The nanobody covered a largely nonpolar patch on the glucose-specific EIICBA component of the Corynebacterium phosphotransferase system. The patch ran from a short helix and the loop after it onto neighbouring strands, offering methionine, valine and leucine side chains alongside glutamines and exposed backbone.

Target sequence: MSSKVQAPLAGAVIPMSEVKDEVFASGMVGAGVAVVPEATGTHTVVAPLDGTLQQVLPHAFIVLHESGAGVLVHVGIDTVELEGKGFEVHKAKGEAVRAGEPVVTIDAAAVSAAGYDLTCPVVAMQGTLGEVTSATQVNAGDTLYEVSA

Starting nanobody: QVQLQESGGGLVQTGGSLRLSCKASGRTSNISGMAWSRQAPGKQREFVASIRKRGDTTYYSGSVKGRFTVSRDNAKETVYLQMNDLKPEDSAVYYCAALLGNPGKSSPIFIVYWGRGTQVTVSS

The predicted pose of the binder on its target:
């Protein structure tokens, strides 16, 4: 059984191997794709699938689906260094979510101005990737890939 | 804490082979994956190959795919990189990395440990 993993925000789609961070690019966190949003305005980052928020931080969250699949959304690269500056968190650890529910909002203009890469890896930390989108641009809610536990 | 010890580097002729080893020690039970990266003088460190503990799934950079093979031995807490058909552009310090997975219990989301590296030199 597979589940659709939806884009958590709008942007350009790049392969994980093209993420400018060796840890993500290596695939050792998991397979997936990344979404590169516009460096202007604010972006609300939504849950990419139904589940339970296994972890929520200003710069990253993990959704655990009932199937056992787990998806990490990491908002920007090295953005843990901001210690929450430029982020607003809307959900708590342990909370149930449905795909499309807001989890965090990033002030993309401020974070980019601080010198941070806004690329957002969407990583299947638990599970096996199935079909991956051929789209190079997505809106929030568009399917990125399928995952099975 | 996790400690990583690379070995197996050295001097080899173009077209030759080497096998690198990386032994993990310490609190290794939470390791979810291991990887090899390399850094040549004057260049940024680049990904080479990785293997996840779950399913032994492997991933390779385009520059090494078909020539390098990553594997692991759970009993010895060791990951290997078999390097065949070596080219001068493969010359670099090779680093082992270990990722500690996050089953929802730690902050930050994951932790990465790096080894000290082993030198590989491929002569013309």
């Amino acid at each position: 059984m597979s589940s659709k993993v939806q884009a958590p925000l709008a942007g350009a789609v790049i392969p994980m191997s093209e993420v400018k961070d060796e840890v993500f690019a290596s695939g050792m966190v998991g397979a997936g794709v990344a979404v590169v949003p516009e460096a202007t305005g604010t972006h609300t980052v939504v849950a990419p699938l139904d589940g339970t928020l296994q972890q929520v931080l200003p710069h990253a969250f993990i959704v655990l689906h009932e199937s056992g699949a787990g998806v990490l959304v990491h908002v920007g690269i090295d953005t843990v260094e901001l210690e929450g500056k430029g982020f607003e968190v809307h959900k708590a650890k342990g909370e149930a979510v449905r795909a499309g529910e807001p989890v965090v909002t990033i002030d993309a203009a401020a974070v980019s101005a601080a010198g941070y890469d806004l690329t957002c890896p969407v990583v299947a930390m638990q599970g096996t990737l199935g079909e991956v989108t051929s789209a190079t641009q997505v809106n929030a809610g568009d399917t990125l890939y399928e995952v099975s536990a | 804490q996790v400690q990583l010890q690379e070995s197996g580097g050295g001097l080899v002729q173009t077209g030759g082979s080497l096998r690198l080893s990386c032994k993990a020690s310490g609190r290794t039970s939470n390791i979810s994956g291991m990887a090899w990266s390399r850094q040549a003088p004057g260049k940024q460190r680049e990904f080479v190959a990785s293997i996840r503990k779950r399913g032994d799934t492997t991933y390779y950079s385009g520059s090494v795919k078909g020539r390098f093979t990553v594997s692991r031995d759970n009993a010895k807490e060791t990951v290997y990189l078999q390097m065949n058909d070596l080219k001068p552009e493969d010359s670099a310090v090779y680093y082992c990395a270990a990722l500690l997975g996050n089953p929802g219990k730690s902050s930050p989301i994951f932790i990465v440990y790096w080894g000290r590296g082993t030198q590989v030199t491929v002569s013309s």

All structures and binding changes here were computed rather than measured, and reflect how a predictive model judged each variant's interface. Residues are numbered sequentially along each chain, not by an antibody scheme.

At the start, the binder's CDR3 supplied most of the nonpolar contact: Leu99 lay against target Met28 and Val29, Ile109 against the strands around target Leu57 and Ile62, and Phe110 beside target Val23. In CDR2, Ser50 and Arg52 hydrogen-bonded to the target's backbone, while framework Arg45 formed a salt bridge with target Glu22.

The first candidate, F110L in CDR3, was expected to be a far weaker binder than the start. Phe110 had nestled among target Val23, Phe24, Val29 and Leu72, and with leucine the nanobody could not be placed reliably. The smaller side chain probably could not fill the space of the aromatic ring.

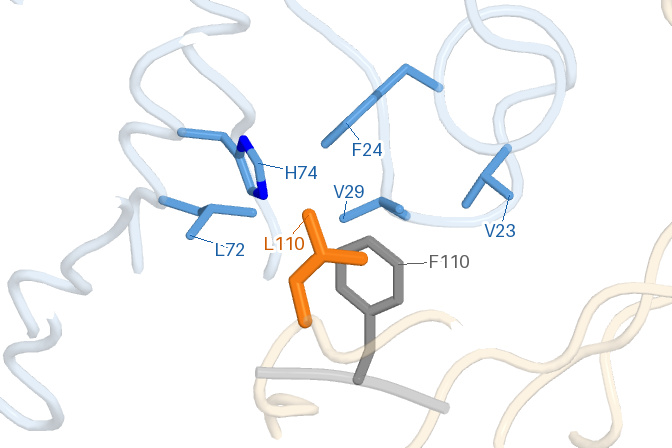
F110L beside target Val23, Phe24, Val29 and Leu72, with the old side chain gray, the new one orange and the target's residues blue. Dashes in these pictures mark polar contacts in a single prediction; some don't hold up in repeat predictions, and the text doesn't count them.

R52D, in CDR2, was expected to hurt. Arg52 had hydrogen-bonded to the backbone of target Val29 and Met125, whereas the aspartate variant had no dependable binding geometry. A negative charge may be unwelcome near backbone carbonyls. The start remained the working design.

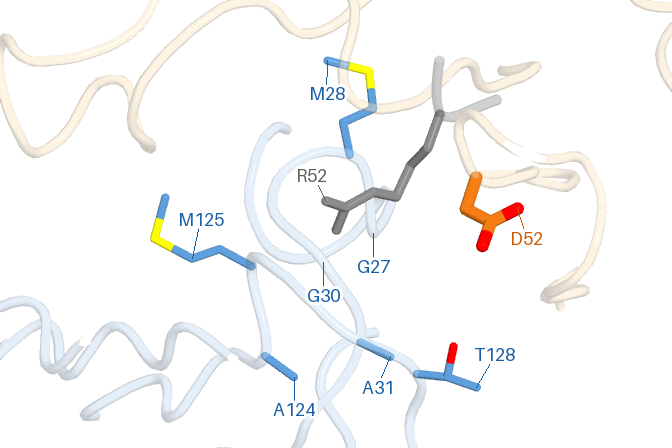
R52D near target Gly27, Met28, Gly30 and Met125.

G101Q, in CDR3, gave a better predicted binder. Glycine had made no lasting contact, but glutamine reached target Met125, and binder Lys105 gained a backbone hydrogen bond with target Gln55. The added side chain plausibly covered unused surface or steadied the loop. This became the working design.

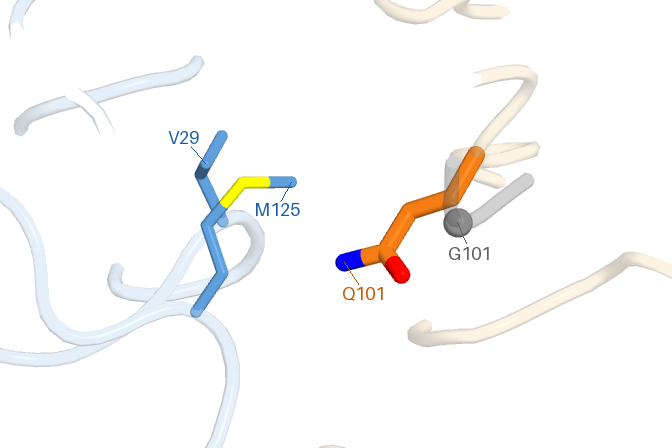
G101Q with target Val29 and Met125.

Combining R52I with F110L was expected to hurt badly. Binder Arg52 had contacted target Met28, Gly30 and Met125, and Phe110 had rested on target Val23, Phe24 and Val29; afterwards no trustworthy complex emerged. Since F110L had been so damaging alone, the result said little about isoleucine. The pair was dropped.

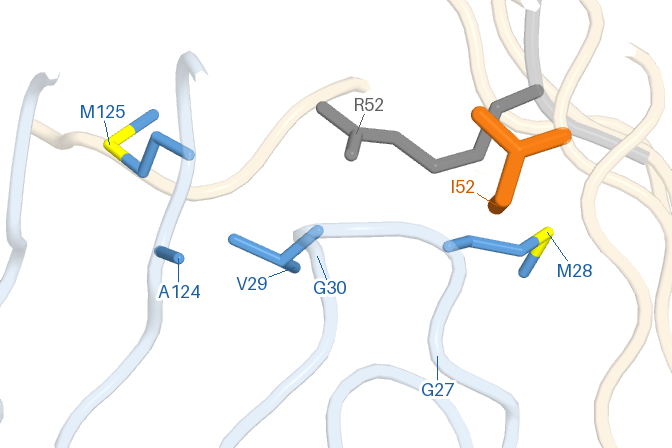
R52I among target Met28, Val29, Gly30 and Met125.

The CDR3 substitution S107P left predicted binding about the same. Serine had only grazed target Leu57, His59 and Val80. Proline settled against that leucine, but the bond between binder Lys105 and target Gln55 disappeared. Gain and loss may have cancelled, and serine stayed.

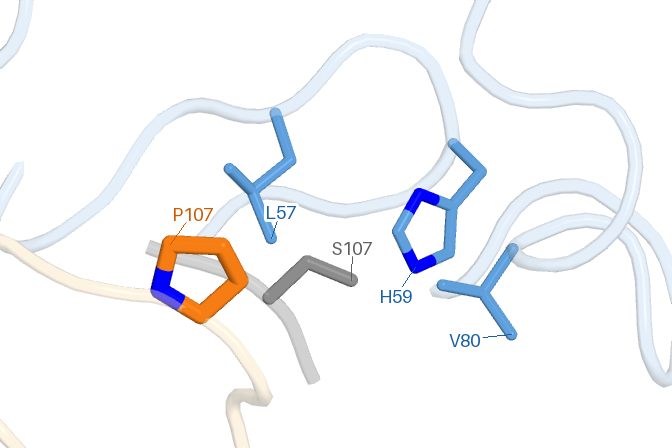
S107P facing target Leu57, His59 and Val80.

With L99K and P103L, both in CDR3, the next candidate was a far poorer predicted binder. Leu99 had covered target Met28 and Val29, while Pro103 merely brushed target Gln55. The variant could not be positioned with confidence and was discarded. A charge on nonpolar surface seemed the likelier cause, though losing proline could also have reshaped the loop.

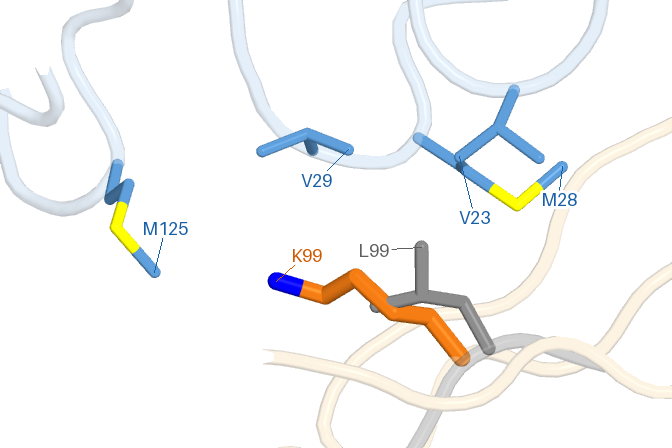
L99K beside target Val23, Met28, Val29 and Met125.

S32H in CDR1 and Y59R in CDR2 were together expected to help. Where serine had lacked a steady contact, His32 lay against target Val29 and Met125 and hydrogen-bonded to the valine's backbone. Binder position 59 shifted from target Gly27 to Ser26. New hydrogen bonds also joined binder Arg52, Gln101 and Asn102 to target Ala124, Gln54 and Gln55 respectively, while the Lys105 bond was lost. A ring that can both pack and donate a hydrogen bond seemed suited to this spot, but neither substitution was tested alone. Both entered the working design.

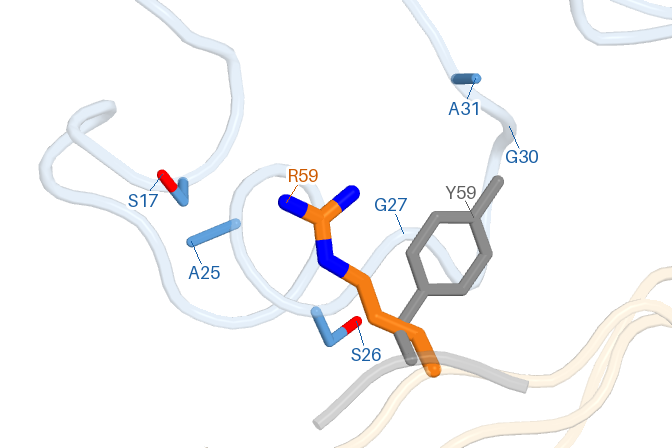
Y59R near target Ala25, Ser26 and Gly27.

A candidate carrying H32Y and the CDR2 substitution S50Y was expected to be a weaker binder. Tyr32 gave up target Val29, keeping target Met125 and bonding to its backbone. Tyr50 still touched target Met28 but lacked serine's bond to the backbone of target Ser26. Binder Arg52 also lost target Gly30 and Ala124. Two larger rings may have crowded the target's loop, and neither was kept.

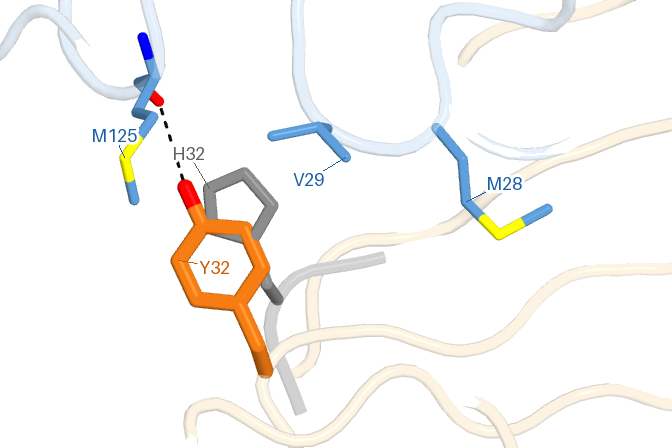
H32Y with target Met28, Val29 and Met125.

Pairing G33S in CDR1 with R52I produced a better predicted binder. Gly33 had scarcely reached target Met28, whereas serine pressed against it and hydrogen-bonded to its backbone. Ile52 only skimmed the surface, forfeiting arginine's bonds to target Ala124 and Met125, and binder Ser50 and Arg59 lost their interactions with target Ser26. The new serine bond may have outweighed these losses, although the credit could not be divided. Both substitutions were carried forward, so arginine's bonds were evidently dispensable here.

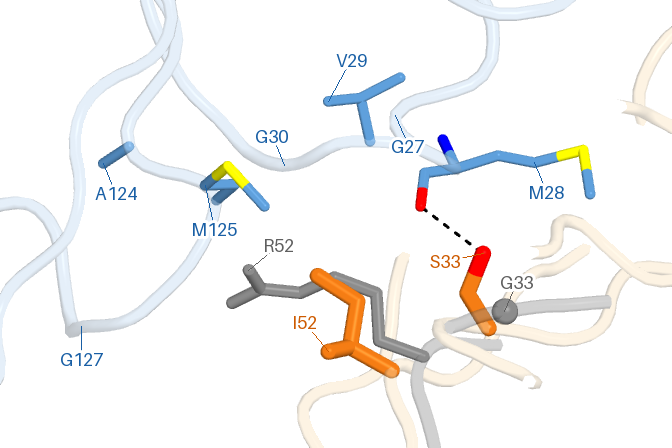
R52I and G33S around target Met28, Val29, Ala124 and Met125.

P108S, in CDR3, was expected to make little difference. Proline had leaned on target Val80, which serine hardly touched. Elsewhere the binder regained target Ser26, but its Leu99 lost target Val23 and Val29. This looked like an even trade, and the working design kept proline.

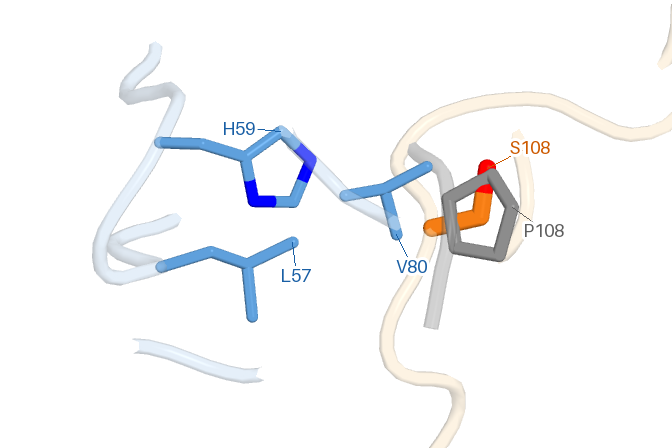
P108S near target Leu57, His59 and Val80.

The reversion S33G, together with N102L in CDR3, was expected to hurt. Glycine lost the hold on target Met28, and Leu102 lacked the backbone hydrogen bond that Asn102 had made with target Gln55. Binder Gln101, Pro108 and Ile109 also shed contacts. The outcome fitted a useful role for Ser33, but a disturbed CDR3 could equally explain it. The pair was set aside.

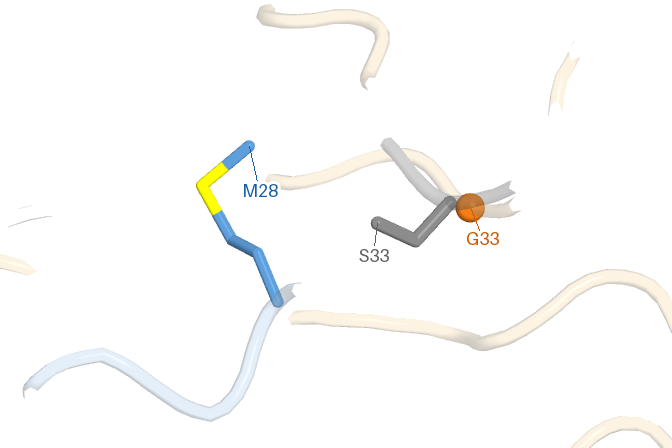
S33G next to target Met28.

H32Q alone made a far poorer predicted binder. Histidine had engaged target Val29 and Met125, while glutamine kept only a faint touch on the methionine. The hydrogen bonds from binder Ser33 to target Met28 and from binder Gln101 to target Gln55 went too. A flexible polar side chain apparently could not stand in for the ring on this nonpolar surface, so histidine stayed.

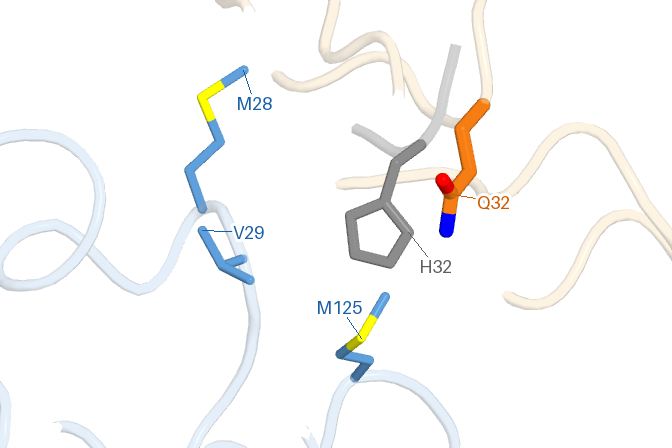
H32Q beside target Met28, Val29 and Met125.

With L99I, the nanobody was expected to be a weaker binder. Leucine had spanned target Val23, Met28 and Val29, but isoleucine reached only the methionine, and binder His32 lost its grip on target Val29. Added framework contacts with target Met28 did not compensate. Because the two side chains are equally large and both nonpolar, shape probably mattered. Leucine was retained.

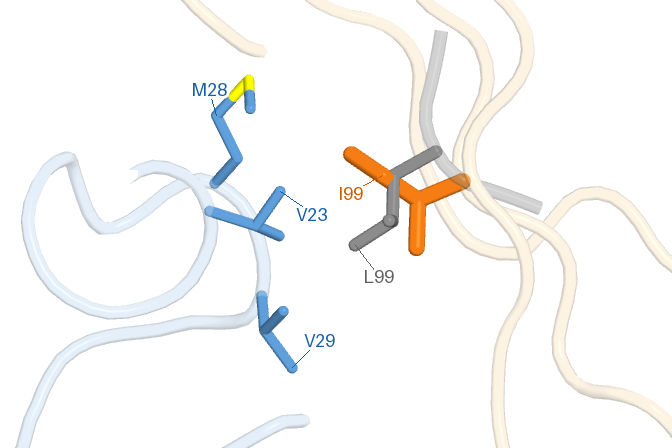
L99I with target Val23, Met28 and Val29.

H32L with the reversion R59Y was predicted to bind about as well as the working design. Leu32 lost target Val29 and only grazed target Met125, while Tyr59 lay on target Gly27 as arginine had. Binder Ser50 regained its bond to target Ser26, and Ile52 met target Met28. The contacts did not explain why losing histidine cost so much less than in H32Q; leucine may suit the nonpolar surroundings better, or tyrosine may have compensated. The working design was unchanged.

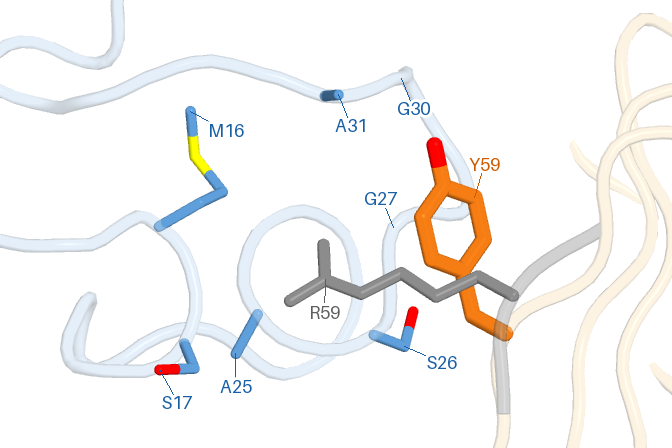
R59Y near target Ala25, Ser26 and Gly27.

V112L, in CDR3, was expected to yield a stronger binder. Valine had touched only target Val23, and the longer leucine bridged that residue and target Met28. The wider coverage presumably outweighed the loss of binder Gly104's backbone bond with target Gln55 and Trp114's contact with target Glu22. The substitution was kept.

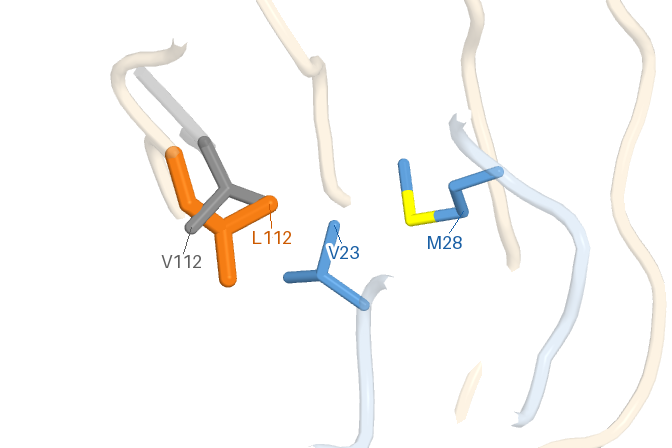
V112L against target Val23 and Met28.

That candidate was the best overall and a far better predicted binder than the start, with a confidently modelled interface. It carried S32H, G33S, R52I, Y59R, G101Q and V112L.

Final nanobody: QVQLQESGGGLVQTGGSLRLSCKASGRTSNIHSMAWSRQAPGKQREFVASIIKRGDTTRYSGSVKGRFTVSRDNAKETVYLQMNDLKPEDSAVYYCAALLQNPGKSSPIFILYWGRGTQVTVSS

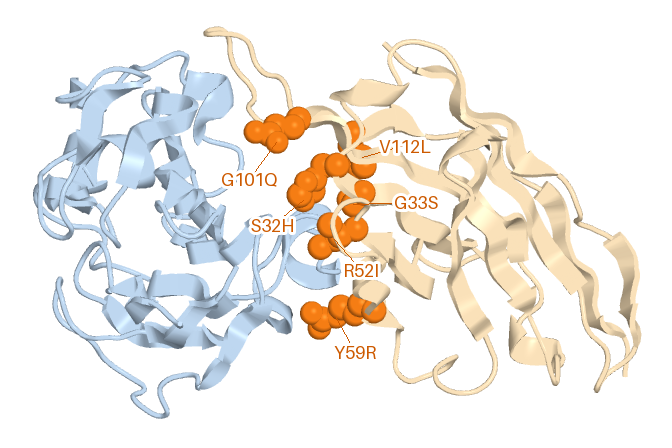
The final complex, with the target pale blue, the binder pale orange and the side chains that differ from the start as orange spheres.

The predictions favored well-fitted nonpolar cover over target Val23, Met28, Val29 and Met125, supplied by the binder's Leu99, Phe110 and Leu112. Binder Ile109 covered the adjoining strands but was never varied. In CDR1, the preferred design had His32 and a small hydrogen-bonding Ser33 along the backbone of the target's loop, though each arrived with a partner substitution and Leu32 was tolerated alongside Tyr59. Glutamine was favored over glycine at binder position 101, where it finally bonded to target Gln55, while positions 107 and 108 each accepted serine or proline. The binder substitutions to avoid, by these predictions, were leucine at 110, glutamine at 32, isoleucine at 99 and aspartate at 52. Lysine at 99, tyrosine at 32 or 50, and leucine at 102 or 103 were also suspect, though only from paired changes.